Mutating a nanobody against a C40 family peptidase

The target was a C40 family peptidase from Eubacteriales, possibly a single domain of it: MPYQWGASGPDKFDCSGFTQYVFKHSVGVSIPRVSREQANFGSAISMGNYAPGDLVYFDTDGDGTTNHVGIYVGNSKFIHCSGTQTNPNKVKVDNLTSSYWSKVLLGARRFV

The starting binder was this nanobody, numbered sequentially along its chain: EVQLVESGGGLVQAGGSLRLSCVASGIIDDMLFQAWYRQPPGNERDWVATIFLDRTNYADSVKGRFTVSRDNAKNTLYLQMNSLEPEDTATYYCWDLGNNIWGQGTLVTVSS

Predicted complex (target, then binder):
């Protein structure tokens, strides 16, 4: 029987499992499983100074803590798994400068 | 609708080379993370190589022998396979993370 990955890929992801998979398979770097721990890993990046491959992290619940992550891919865009109740494992590209994402963005980290 | 189509598989003698292609049909926004996987007969699907932005990474079993590359003008992902060994025999699949789609696969058979 073929092996299926759980929330960490490649068939199923949550947001932090998605970033973990990408960093492991793109640059061989293991990052923490939990989004709030990913947001404290590596080197802090000042707002607006993103480079492709930086982790971006968000507070989408408004409680002051990181609950969502993605990967900056250039041109103010980031890729992330933004699954909903009806669309789990949905990988999307969104824009950091959009009204929604700019309001919830907390910061960025660089691992390489 | 977006589809990935692999080609270039076939029968090759050990020590030989093959170049696989994966052509995306349709317009795929931000083809930023693509990978090759392979499924040996009767086994699980194994990761082979990844290209993310301009970075590449490889499974240990193929490092130094396989090279992944991408031609964005042609929407084509390549896998150059050199110094092929019988254990490289598998169906090879390309995968695009952004659209979460797989190709149909192309069979590579390496004879001793």
């Amino acid at each position: 029987m073929p092996y299926q990955w759980g929330a960490s890929g490649p068939d199923k992801f949550d947001c932090s499992g998605f970033t973990q998979y990408v960093f492991k398979h793109s640059v061989g770097v293991s990052i923490p499983r939990v989004s709030r721990e990913q947001a404290n890993f590596g080197s802090a990046i000042s707002m607006g100074n993103y480079a492709p491959g930086d982790l971006v992290y968000f507070d989408t619940d408004g409680d002051g803590t990181t609950n969502h992550v993605g990967i900056y891919v250039g041109n103010s865009k980031f890729i992330h798994c933004s699954g909903t109740q009806t669309n789990p494992n949905k990988v999307k590209v969104d824009n950091l400068t959009s009204s929604y994402w700019s309001k919830v963005l907390l910061g960025a980290r660089r691992f390489v | 609708e977006v589809q990935l189509v692999e080609s270039g598989g076939g029968l090759v003698q050990a020590g030989g080379s093959l170049r696989l292609s994966c052509v995306a049909s349709g317009i795929i926004d931000d083809m930023l993370f693509q990978a090759w996987y392979r499924q040996p007969p009767g086994n699980e699907r194994d990761w082979v190589a990844t290209i993310f932005l301009d970075r590449t990474n490889y499974a240990d079993s193929v490092k130094g022998r396989f090279t992944v590359s991408r031609d964005n003008a042609k929407n084509t992902l390549y896998l150059q396979m050199n110094s092929l060994e019988p254990e490289d025999t598998a169906t090879y699949y390309c995968w695009d993370l952004g659209n979460n789609i797989w190709g149909q696969g192309t069979l590579v058979t390496v004879s001793s």

All structures and effects described here were computed, and none rests on a binding measurement.

The first step, p.Phe33Arg+p.Arg55Thr, was predicted to diminish binding. It put a positive charge in place of an aromatic ring in the binder's CDR1 and removed one from CDR2. Neither the starting design nor the variant could be placed reliably on the target, so no contacts explained the difference. The starting design remained the baseline.

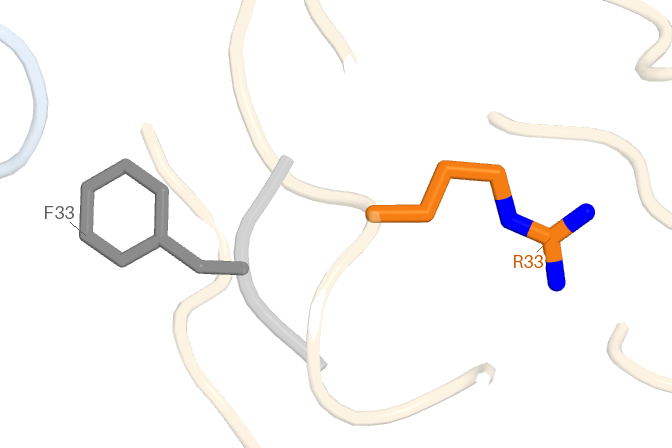
The p.Phe33Arg site, with the old binder laid onto the new pose and no target residue near enough to draw; close-ups show old side chains in gray, new ones in orange and target residues in blue. Only one of the repeated predictions is pictured each time, with dashes for its possible hydrogen bonds; the text counts only contacts that most of the models share.

Next, p.Gly98Arg in CDR3 was expected to enhance affinity. The glycine design had no dependable docking position, whereas the variant settled with Arg98 against target Val93, on a strand. Arginine has a hydrocarbon stem that can cover a valine while its charged tip stays in water, which may have helped anchor the loop. This variant became the baseline.

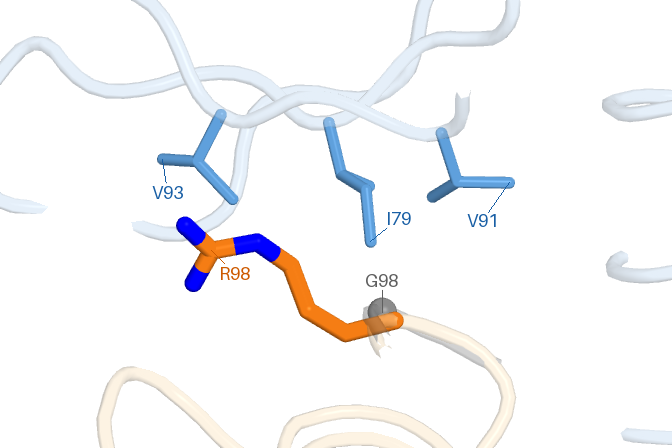
The p.Gly98Arg mutation beside target Ile79, Val91 and Val93.

The pair p.Leu32Tyr+p.Asp54Gly was computed to be favorable. In CDR1, Leu32 had touched target Val73 and Ile79; Tyr32 kept Val73 and exchanged Ile79 for Val93. Binder Asp30 also came against Val93. A broad ring plausibly suited these nonpolar strand residues, but the CDR2 mutation could have contributed through loop shape, although position 54 made no lasting target contact in either form. Both mutations were carried forward.

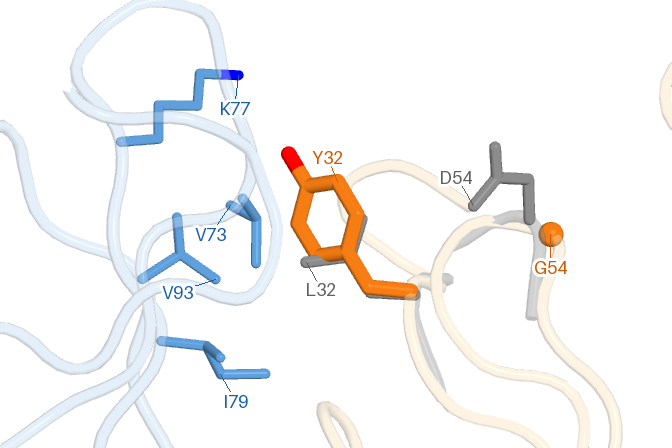
The p.Leu32Tyr+p.Asp54Gly mutations with target Val73, Lys77, Ile79 and Val93.

With p.Tyr32Leu+p.Leu53Met, predicted binding diminished sharply. Leu32 reached only target Val73, giving up Val93, and binder Asp30 lost Val93 as well. In CDR2, Met53 met the same target residues as Leu53, namely Pro52 and Val73. Thinner coverage of the strands was a possible cause, but this step could not apportion blame. The baseline was retained.

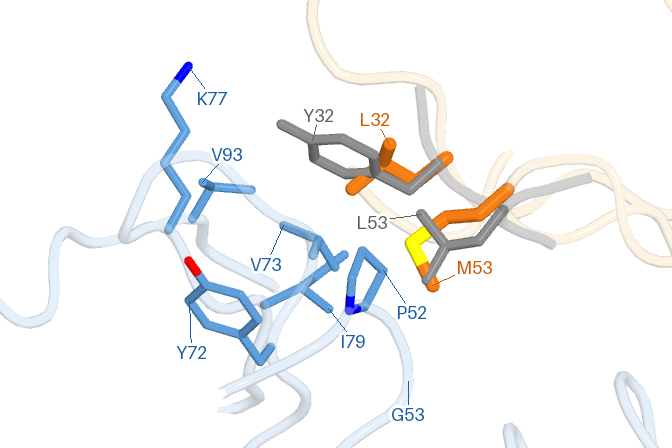
The p.Tyr32Leu+p.Leu53Met mutations among target residues including Pro52, Val73 and Val93.

On its own, p.Phe33Gln was expected to reduce affinity greatly. Binder Phe33 had rested against Tyr21 and Val22 of a target helix, and with glutamine the complex lost any convincing arrangement. A polar amide was probably a poor substitute for a ring on this hydrophobic surface. Phe33 stayed.

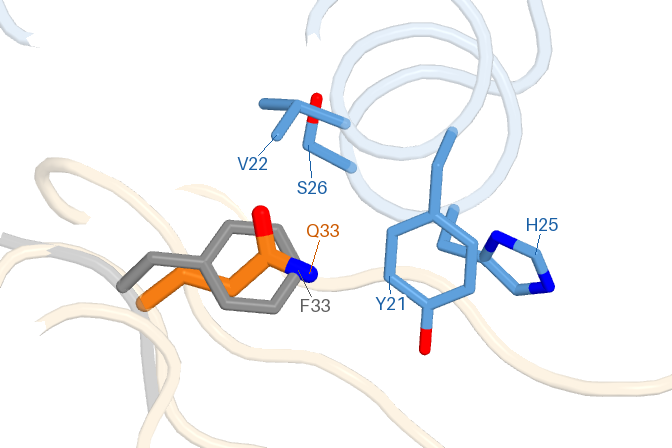
The p.Phe33Gln mutation facing target Tyr21, Val22, His25 and Ser26.

The step p.Arg55Pro+p.Leu97Ser was computed to be highly unfavorable. Binder Arg55 had lain against target Val27, while proline only grazed Ser26 and Val27. In CDR3, Leu97 had contacted target Phe13 and Phe18, but the small, polar serine merely brushed Phe18, Ile79 and Val91. Contacts from binder Asp30 to Val93 and binder Trp95 to Tyr21 also disappeared. Both replacements shortened a side chain, and either could have loosened the fit. Neither was kept.

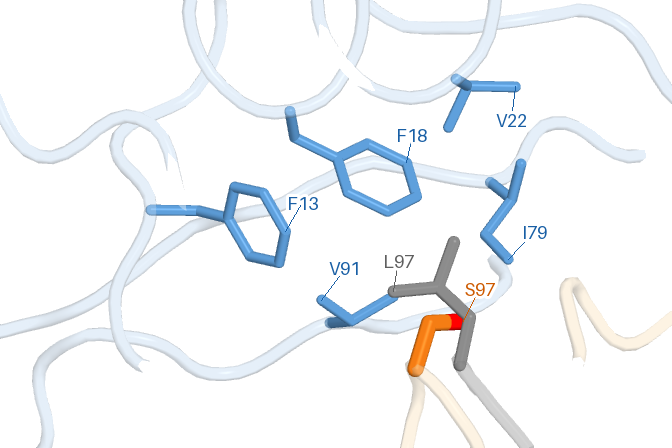
The p.Leu97Ser mutation with target Phe13, Phe18, Val22, Ile79 and Val91.

A large drop in binding was predicted for p.Thr50Glu+p.Asn57Gln, both in CDR2. Binder Thr50 had hydrogen-bonded to the backbone of target His25, and Asn57 to the backbones of Lys24 and His25; both also nestled against His25 and Ser26. The variant had no trustworthy binding geometry. Since backbone atoms have little freedom to move, the longer side chains may have overshot their partners. The baseline stood.

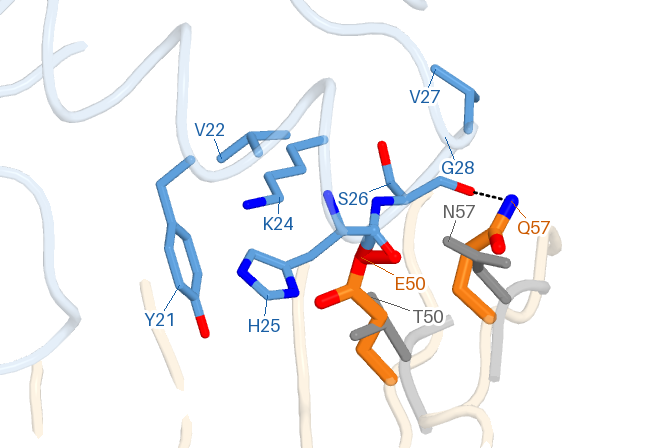
The p.Thr50Glu+p.Asn57Gln mutations near target Lys24, His25 and Ser26.

The combination p.Tyr32Leu+p.Asn57Glu was expected to reduce affinity steeply. It removed both the binder ring spanning target Val73 and Val93 and the amide bonded to the helix backbone, and no reliable complex emerged. Glutamate is longer than asparagine and, when charged, cannot donate a side-chain hydrogen bond, but its effect could not be separated from that of Leu32. The pair was discarded.

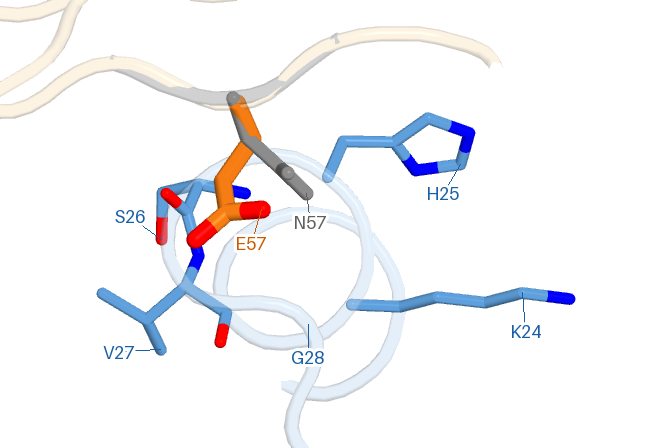
The p.Asn57Glu mutation, laid onto the earlier design's pose, beside target Lys24, His25 and Ser26.

Tested alone, p.Leu53Met was computed to be strongly unfavorable. Methionine retained leucine's contacts with target Pro52 and Val73, and the only loss was between binder Asp30 and target Val93. These contacts did not account for so large an effect, though the site may prefer leucine's compact, branched shape. The result did show that Met53 could have sufficed for the earlier decline when paired with Leu32. Leu53 was retained.

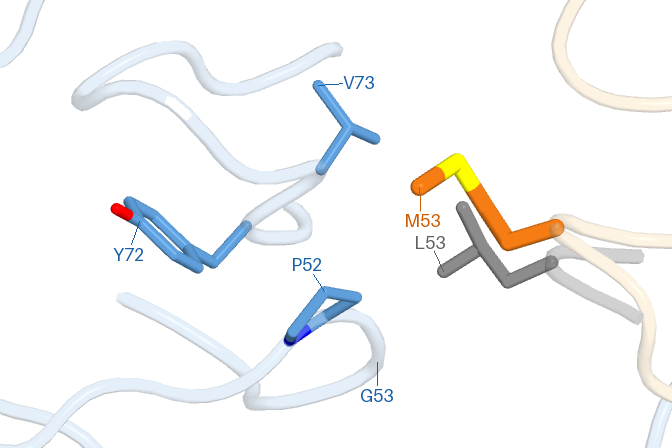
The p.Leu53Met mutation with target Pro52, Gly53, Tyr72 and Val73.

The mutations p.Phe52Asn+p.Asn100Ile were predicted to diminish binding severely. In CDR2, Phe52 had bridged target Val22 and Ser26 on the helix and Ile71 on a strand, whereas Asn100 in CDR3 had no persistent partner. The variant could not be docked with confidence. Loss of the ring from a largely nonpolar site seemed the likelier cause, although it was not isolated. The baseline was unchanged.

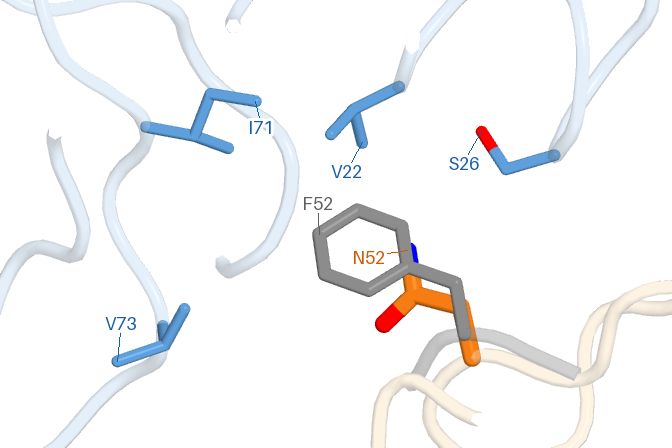
The p.Phe52Asn mutation, laid onto the earlier design's pose, with target Val22, Ser26, Ile71 and Val73.

For p.Phe52Arg+p.Leu53Ala, the expected affinity was far lower. The baseline's Phe52 contacts, and those of Leu53 with target Pro52 and Val73, gave way to an uncertain placement of the whole binder. Bringing a charge toward Val22 and Ile71 while trimming the neighboring leucine probably disrupted a continuous hydrophobic patch. Both mutations were dropped.

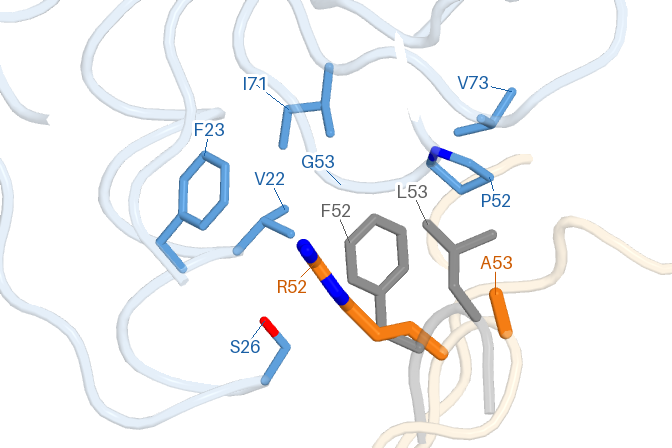
The p.Phe52Arg+p.Leu53Ala mutations, laid onto the earlier design's pose, with target residues including Val22, Pro52, Ile71 and Val73.

In CDR1, p.Asp30Thr+p.Phe33Arg was computed to be very unfavorable. Binder Asp30 had formed a salt bridge with target Lys77 and touched Val93, and Phe33 had covered Tyr21 and Val22. No credible complex remained. Threonine could not supply the charge pair, but the result also matched that of glutamine at position 33, suggesting that losing the ring might have been enough. The baseline stayed in place.

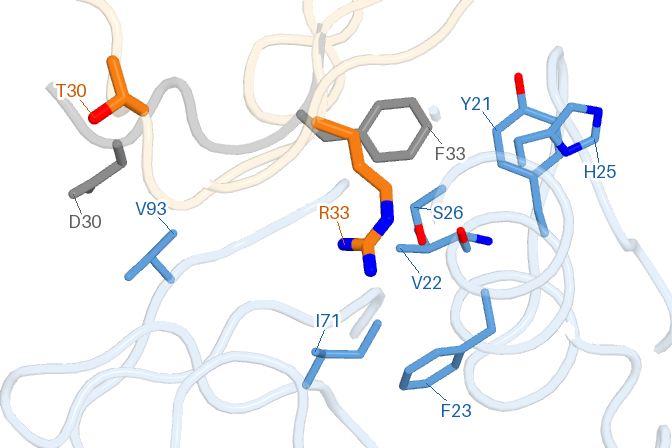
The p.Asp30Thr+p.Phe33Arg mutations, laid onto the earlier design's pose, with target residues including Tyr21, Val22 and Val93.

The step p.Asn57Thr+p.Leu97Tyr was expected to reduce affinity by a wide margin. The variant's position on the target was unresolved. Threonine may have been unable to reproduce the bonds from Asn57 to the backbone of target Lys24 and His25, and tyrosine may have been too bulky where Leu97 had met Phe13 and Phe18. Their separate costs were unknown, and neither was adopted.

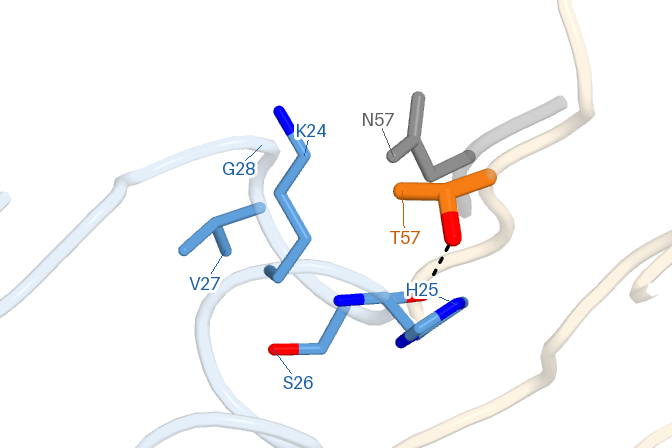
The p.Asn57Thr mutation next to target Lys24, His25 and Ser26.

Introducing p.Leu53Tyr was predicted to diminish binding substantially. Tyr53 kept target Pro52 but lost Val73, and the binder shifted. Binder Phe33 gained Ser26, and Phe52 gained Gly53 and Val112, but Tyr32 left Val73 and Asp30 lost both Lys77 and Val93. The ring apparently could not fit as leucine had, and the new contacts did not compensate. Leucine remained in the baseline.

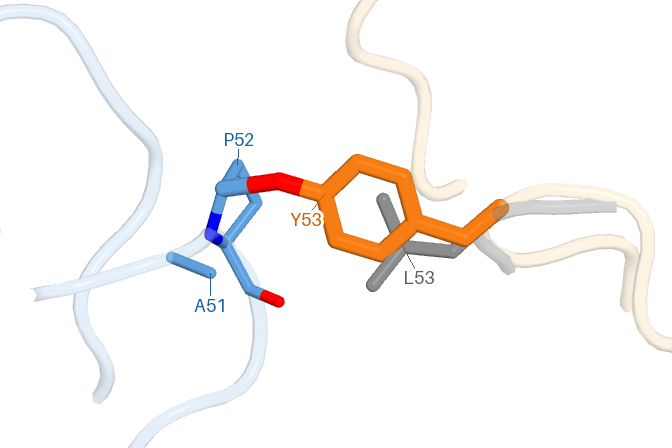
The p.Leu53Tyr mutation, with the old binder laid onto the new pose, near target Ala51 and Pro52.

The CDR1 pair p.Ile28Thr+p.Asp29Glu was predicted to boost binding. Neither position engaged the target consistently before or after, and binder Asp30 lost its salt bridge to Lys77 and its contact with Val93. The contacts therefore did not explain the gain, though they suggested that those Asp30 interactions were dispensable. This variant became the baseline.

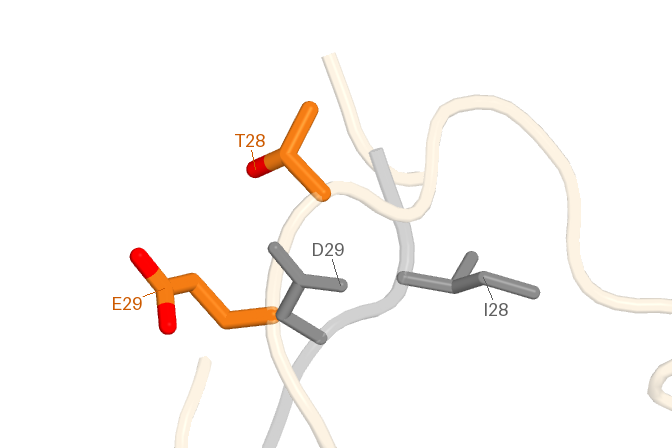
The p.Ile28Thr+p.Asp29Glu mutations, with the old binder laid onto the new pose and no target residue near enough to draw.

Also in CDR1, p.Asp30Glu+p.Gln34Leu was expected to enhance affinity. Again, neither the old nor the new side chains held a stable target contact. An indirect effect on the binder's conformation was possible, but the interface offered no explanation. Both mutations joined the baseline.

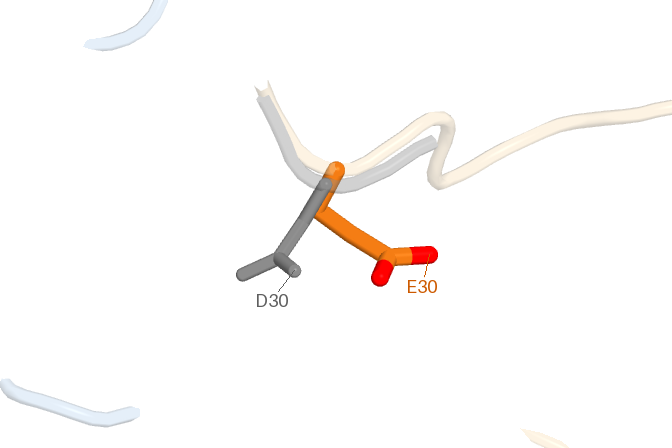
The p.Asp30Glu mutation, with no target residue in drawing range.

The step p.Tyr32Asp+p.Thr50His was computed to be markedly unfavorable. It left no well-defined complex. Aspartate brought a charge to where Tyr32 had covered target Val73 and Val93, and histidine brought a ring to where the small Thr50 had bonded to the His25 backbone. Either mismatch could have been responsible, and the baseline was kept.

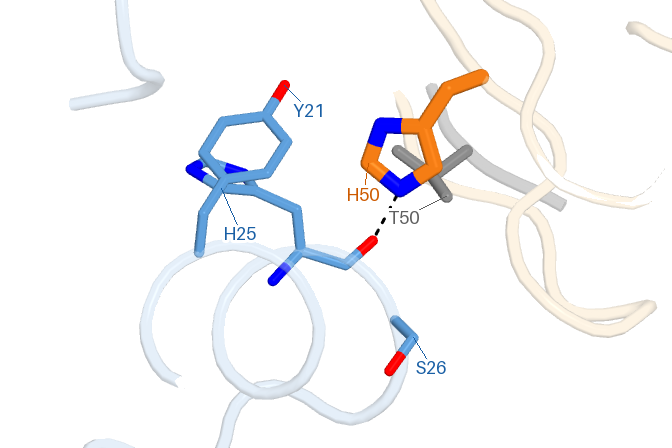
The p.Thr50His mutation with target Tyr21, His25 and Ser26.

The best design overall thus carried p.Ile28Thr+p.Asp29Glu+p.Asp30Glu+p.Leu32Tyr+p.Gln34Leu+p.Asp54Gly+p.Gly98Arg. It had a confidently modelled interface and was predicted to bind far better than the starting design.

Its sequence was: EVQLVESGGGLVQAGGSLRLSCVASGITEEMYFLAWYRQPPGNERDWVATIFLGRTNYADSVKGRFTVSRDNAKNTLYLQMNSLEPEDTATYYCWDLRNNIWGQGTLVTVSS

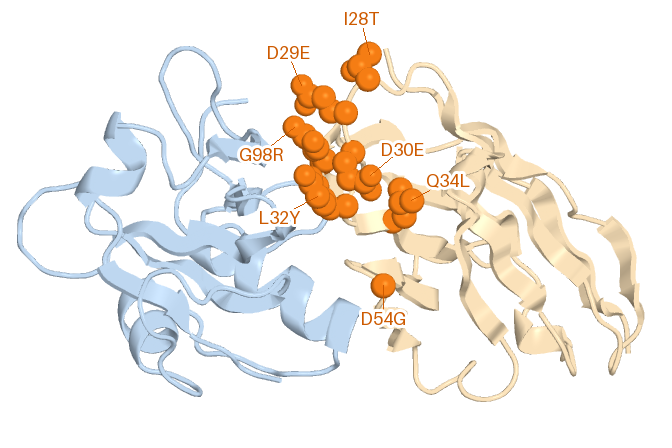
The final complex, with the target in pale blue, the binder in pale orange and side chains that differ from the start as orange spheres.

For this target, the predictions favored hydrophobic coverage of a helix and the neighboring strands. On the helix, binder Phe33 covered Tyr21 and Val22, Leu97 met Phe18, and Phe52 linked Val22 and Ser26 to Ile71 and Val73. Tyr32 and Leu53 extended the patch over Val73, with Leu53 reaching Pro52, while the long side chains of Arg98 and Arg55 met Val93 and Val27. Short polar residues were favored at binder positions 50 and 57, where threonine and asparagine bonded to the backbone of His25 and Lys24 in the final model. Binder Tyr37, Trp47 and Trp95 added aromatic contacts around target Pro10, Tyr21 and His25, including a hydrogen bond from Tyr37 to Tyr21, but were never varied.

The predictions argued against polar or charged replacements for the rings at binder positions 32, 33 and 52, against resizing residues 50, 57 and 97, and against even a conservative substitute for Leu53. Only the cautions at positions 33 and 53 came from single mutations, so the others were less certain. A salt bridge to target Lys77 did not appear necessary.